Mutating a minibinder against ribosome-binding factor A

The target was ribosome-binding factor A from Desulfobacterales: MKSYKRSSRVQSKILSSVADLIKKKVNDPRLEMATVTGVKMSDDLHDAYIYFTVYSTGSDRKRLQDEAMEGFDSASGFIRKLLAKQLGVRYMPKIRFIHDI

The starting minibinder was: SMIKNMLMGRFYRIKAEFLRLYSLNQKGEKVSEKELDEAIEDIKQLKKDFDEYIDPDDDAVKVMKSQLDTMEKVLKAIKKIVEAQ

Predicted complex (target, then binder):
């Protein structure tokens, strides 16, 4: 229970921090129509899975999804560095972005 | 808090309307410019109310405000498509 509660709190903080960072700091146009929807930690706490969705306004949905994934992957090191600083942790899990269907 | 719960309820109603308008656009069906304008205004007003009444460090509200920003951008893009028709 203690471990689960800490993990849940960390997941909520990662989600809110990433949501904020994408809008304010990453400044990548490929992420403009994307939003983060959830975070799940691996059992060993070495990985954080950050789920996202992408909205398109035309027939280019697949292309925009692929571009958003590229944008998240390109920014992942930067996001991880800023998250570690904001959370005040010495060990920050590896972050992975997952397209949420 | 009662105010937070009321604003979160508004968020879900706004998101439902956003998804309806988004779905119409994805299907190539006609999207009302009046309904787009109303949805955009509802998003702007809810963001102002979050800023006025809710702790800026509230994790759930930070996520909701980020989603509102994205929904607003998407609706404005749909509006440009509708105006071009």

All structures, and the effect of every mutation, were predicted by computer rather than measured.

1. V63→I + T70→S sent computed binding sharply down. In helix 3 of the parent sequence, V63 lay against target L15 and S16, while T70 nestled among target M33, T35 and Y55 and hydrogen-bonded to K23 and the A34 backbone. The mutated binder sat differently, leaving I63 without a lasting partner and S70 only grazing the target. Either added bulk at 63 or the missing methyl at 70 may have spoiled a close fit.

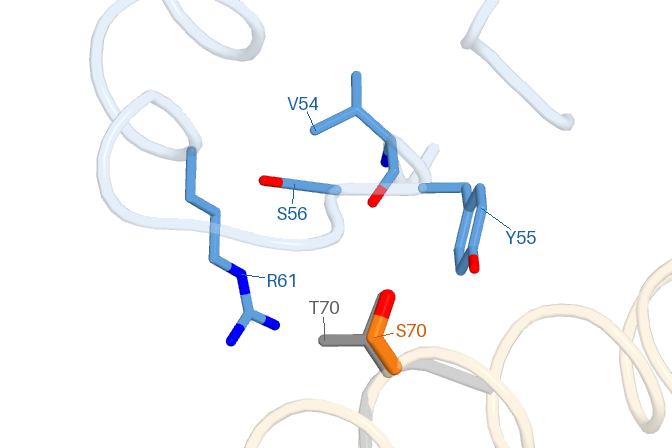
T70→S near target V54, Y55, S56 and R61, with the old binder overlaid on the new pose, the old side chain gray, the new one orange and target residues blue. These views use one predicted model apiece and draw its polar contacts as dashes; a bond that most other predictions lack is treated as absent in the text.

2. Y22→L + D59→N gave a design expected to be a weaker binder than the parent sequence. L22 still touched target Y55 but lacked tyrosine's hydrogen bond to the S56 backbone, which binder Q26 now supplied. N59 kept the hydrogen bond to target S16 but, being neutral, lost the salt bridge to K13. Either loss could have been responsible.

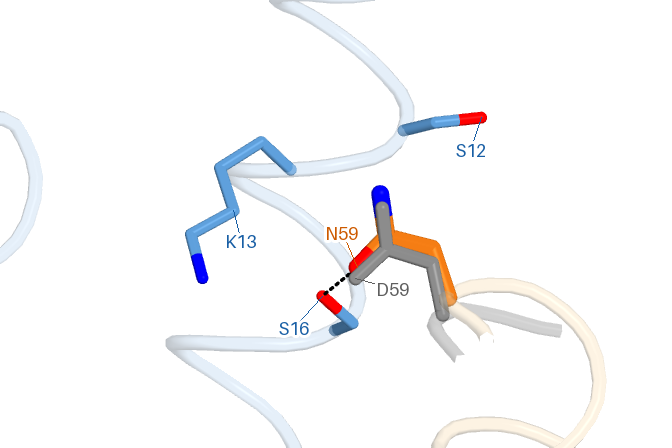
D59→N with target S12, K13 and S16.

3. With Y22→T + I81→N, computed binding fell steeply. In the parent sequence, Y22 engaged target Y55 and S56, and I81 rested on T57. The new design could not be placed reliably on the target, so its contacts were unknown. Putting small polar side chains at both positions plausibly loosened the hold on this loop.

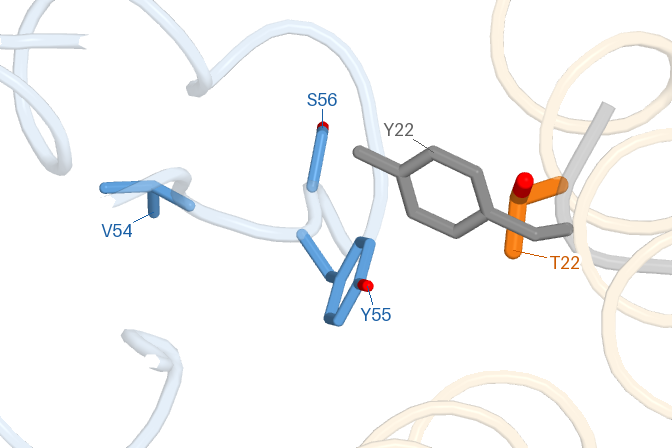
Y22→T with target V54, Y55 and S56.

4. F18→L was expected to make a much weaker binder. The F18 ring, on binder helix 1, had leaned on target Y55, and with leucine no dependable binding arrangement emerged. A branched side chain may have fitted poorly where a flat ring had been.

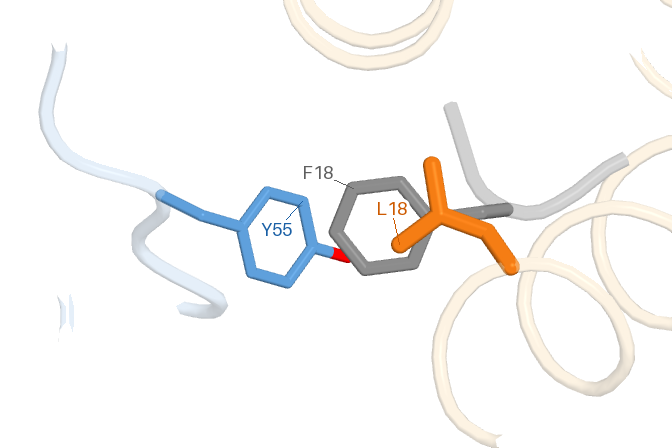
F18→L with target Y55.

5. N25→H + E41→K raised computed binding, and this design became the parent sequence. H25 preserved asparagine's hydrogen bond to the target T57 backbone and also packed against that residue, as a polar ring can. Binder position 41, in helix 2, had no stable target contact before or after. That made H25 the likelier contributor, though neither mutation was tested alone.

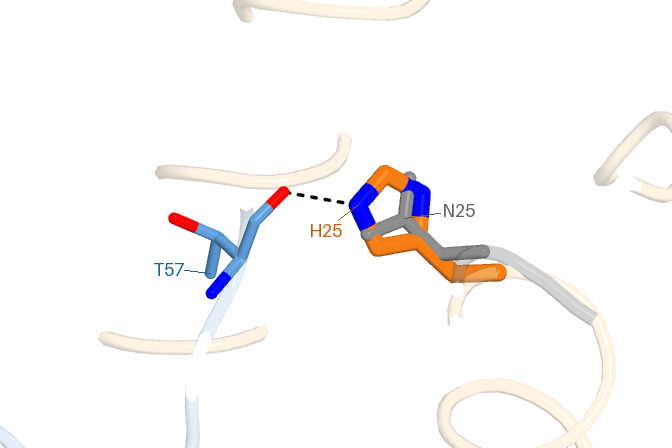
N25→H with target T57.

6. After D59→V + Q67→H, computed binding dropped far below that of the new parent sequence. V59 touched target S12 and S16 but could form neither aspartate's salt bridge to K13 nor its hydrogen bond to S16. H67 gained packing with target T35 and a hydrogen bond to Y55, where glutamine had only brushed T35 and V36. The polar losses at 59 may have outweighed those gains.

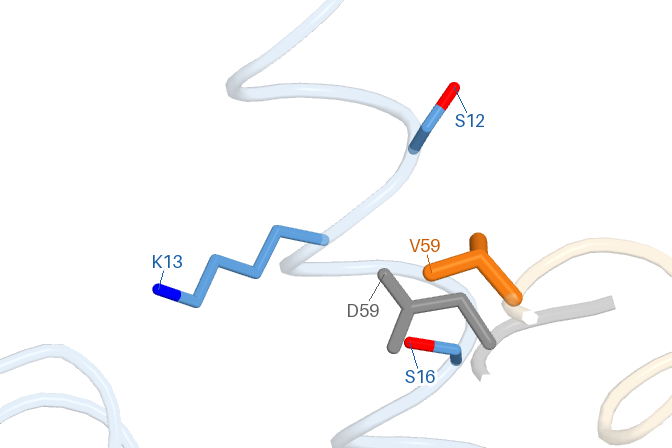
D59→V with target S12, K13 and S16.

7. The T70→Y design was expected to bind far more weakly. Threonine had fitted closely against target M33, A34, T35 and Y55, whereas the mutant's position on the target was uncertain. A large aromatic ring probably had too little room there.

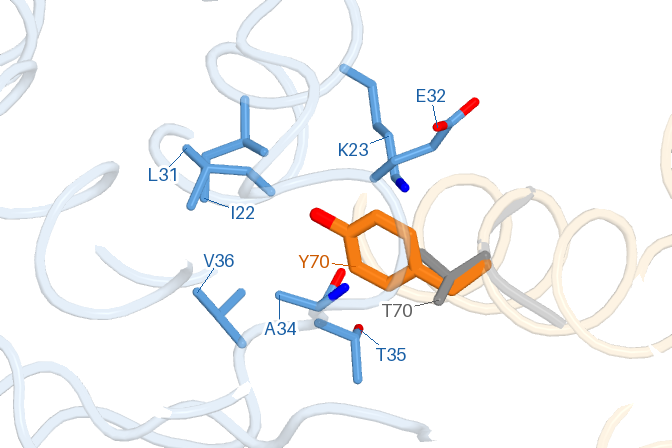
T70→Y overlaid on the earlier design's pose, with target I22, K23, L31, E32, A34, T35 and V36.

8. K62→Y + K73→R lowered computed binding. Both binder lysines had sat near positive charges, target K13 and K23 respectively. Y62 now hydrogen-bonded to target D20 and R73 to the E32 backbone, and binder D59 and Q67 also gained contacts. However, binder S66 let go of target A19, and binder D69 stopped packing against K23. Attractive local changes may thus have come at a cost elsewhere along the helix.

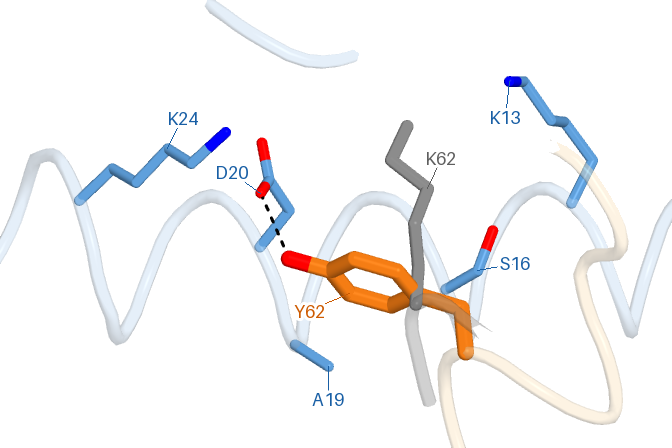
K62→Y with target K13, S16, A19, D20 and K24.

9. F18→A produced a design expected to be a weaker binder. Alanine was too short to keep contact with target Y55, but the neighboring binder residue L19 now packed there. This partial substitute might explain why alanine cost less than leucine had, although the parent sequences differed.

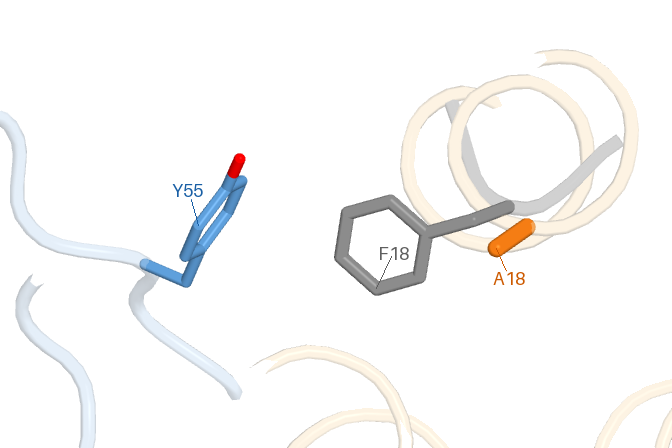
F18→A with target Y55.

10. With S66→Y, computed binding went up, and the mutation joined H25 and K41 in the parent sequence. Serine had touched only target A19, hydrogen-bonding to its backbone. Tyrosine gave up that bond but spanned A19, I22 and K23 on the target helix and T35 and V36 on the strand. Binder Q67 and T70 also gained contacts with that strand, while D69 lost its packing on target K23. Covering this largely nonpolar patch was probably worth more than the serine's bond.

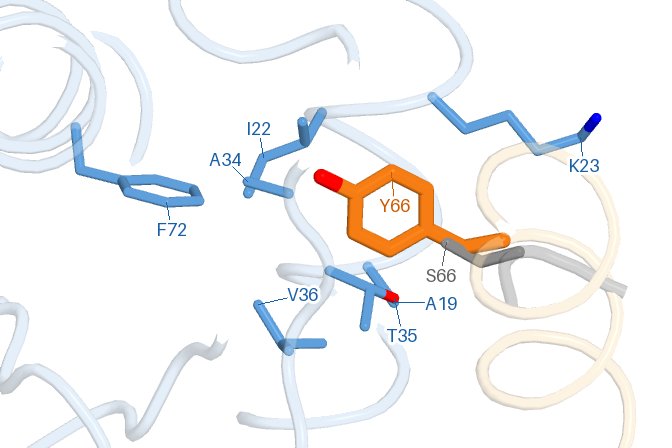
S66→Y with target A19, I22, K23, A34, T35, V36 and F72.

11. T70→H brought a large fall in computed binding. Histidine touched and hydrogen-bonded to target T35 but lost threonine's contacts with M33, A34 and Y55, including the A34 backbone bond. Farther along the helix, binder K62 came away from target S16 and D20. As with tyrosine, the ring seemed too bulky for the site.

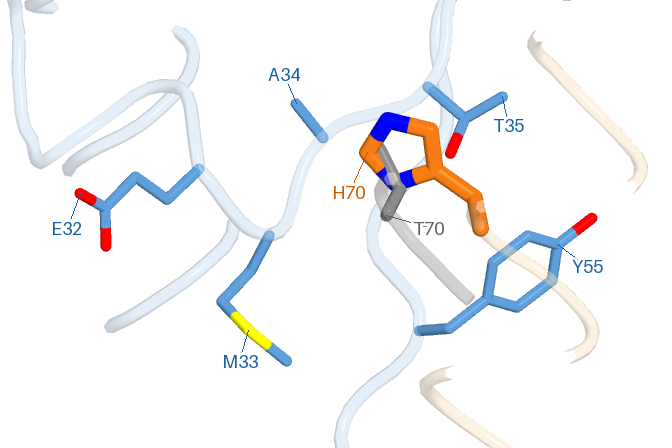
T70→H with target E32, M33, A34, T35 and Y55.

12. Y22→V was expected to weaken binding. Tyrosine had lain against target Y55 and S56 and bonded to the S56 backbone, while valine merely skimmed S56. Binder Q26 picked up that backbone bond, as it had alongside L22, but apparently could not replace the reach and surface of tyrosine.

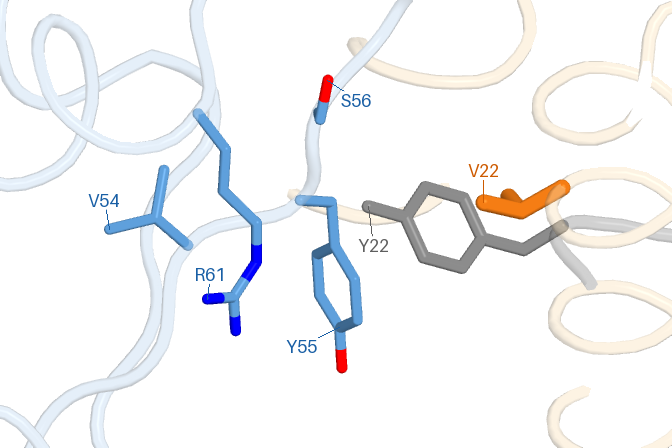
Y22→V with target V54, Y55, S56 and R61.

13. For K62→A + Q67→V, computed binding went down markedly. A62 removed a positive charge near target K13, but also the lysine's packing against S16 and D20. V67 lost glutamine's hydrogen bond to the target V36 backbone and hardly reached T35. Binder Y66 and K73 also parted from target K23 and E32, respectively. Any relief from repulsion seemed small beside these losses, which could not be assigned to one mutation.

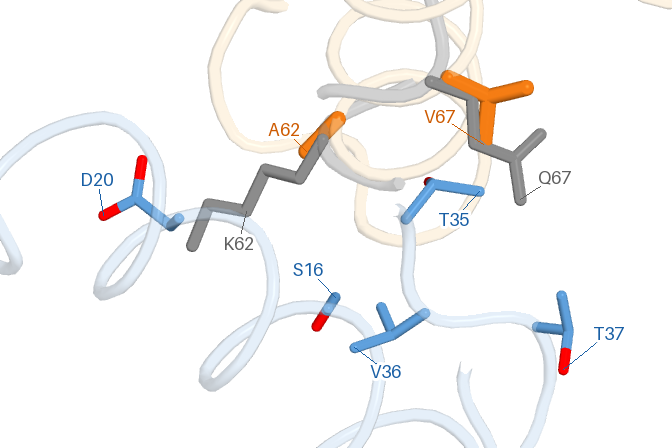
K62→A + Q67→V with target S16, D20, T35, V36 and T37.

14. F18→M left computed binding about the same, and the parent sequence kept F18. Methionine rested against target Y55 as phenylalanine had. An aromatic ring therefore appeared unnecessary: a long, flexible nonpolar chain could serve where branched leucine and short alanine had fallen short.

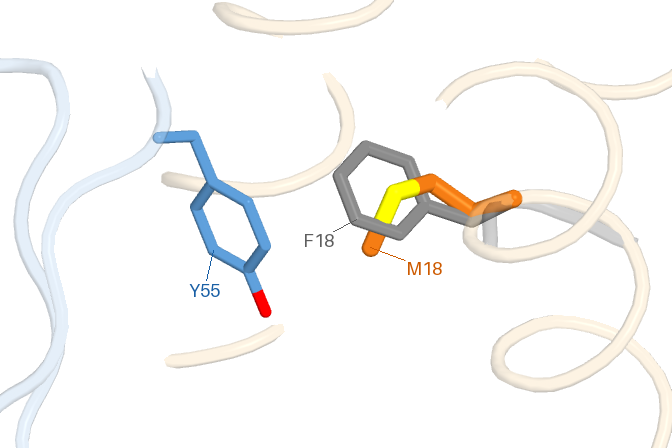
F18→M with target Y55.

15. The design carrying Q26→A + I78→M was expected to be a far weaker binder. A26 lost glutamine's faint contact with target S56 and T57, and M78 only grazed T57, where isoleucine had packed. Binder Q67 and T70 also lost packing against target T35 and A34, respectively. Isoleucine's shape may have helped seat helix 3, but a role for Q26 could not be excluded.

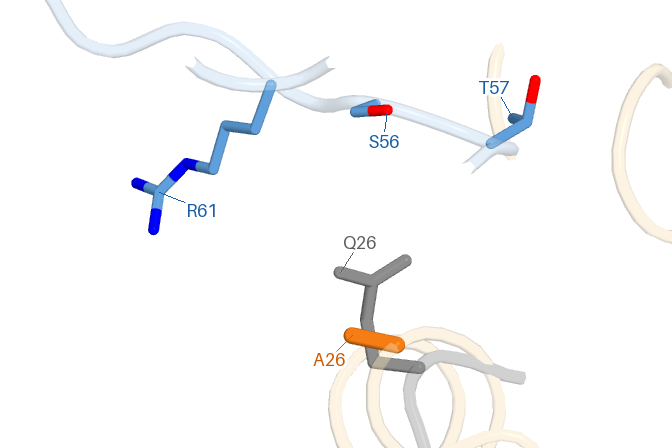
Q26→A with target S56, T57 and R61.

16. D59→N + I78→D drove computed binding far down. N59 again kept its hold on target S16 and lost the K13 salt bridge, while D78 scarcely met T57. Binder Y22 stopped packing on target S56, and binder K65 came near the similarly charged target K23. The drop exceeded that of the earlier design with N59, suggesting that a charge at 78 was costly, though the two differed in other ways.

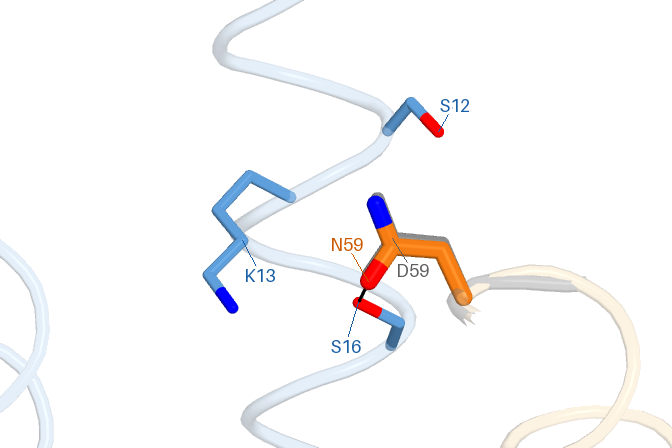
D59→N with target S12, K13 and S16.

The best was design 10, carrying N25→H + E41→K + S66→Y. It had a confidently modelled interface and was expected to be a much stronger binder than the starting design.

Its sequence was: SMIKNMLMGRFYRIKAEFLRLYSLHQKGEKVSEKELDEAIKDIKQLKKDFDEYIDPDDDAVKVMKYQLDTMEKVLKAIKKIVEAQ

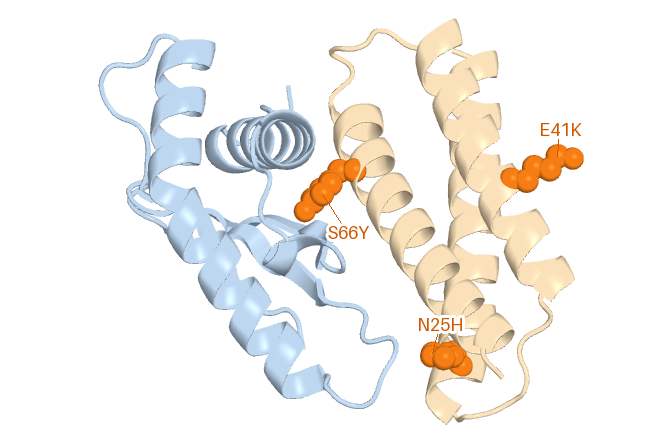
The final complex, with the target pale blue, the binder pale orange and the mutated side chains H25, K41 and Y66 as orange spheres.

Against this target, the predictions favor a binder that lays helix 3 across the target's K13–K23 helix and A34–V36 strand. At the center, they prefer a large aromatic residue at binder position 66 and a compact threonine at 70. Rings at 70 are best avoided, and serine there fared badly when paired with isoleucine in place of V63. Nearby, they favor an acidic residue at 59 to meet target K13, a long lysine at 62 to pack on S16 and D20, and glutamine at 67 to reach the V36 backbone, though these preferences rest on paired mutations.

Around the target's Y55–T57 loop, the predictions favor phenylalanine or methionine at binder position 18, rather than leucine or alanine, and side chains that both pack and hydrogen-bond to the backbone: tyrosine at 22 and probably histidine at 25. Paired mutations also point to keeping isoleucine at 78 and 81 against target T57. Overall, they argue against shortening the side chains that hold this loop or replacing its nonpolar partners with polar ones.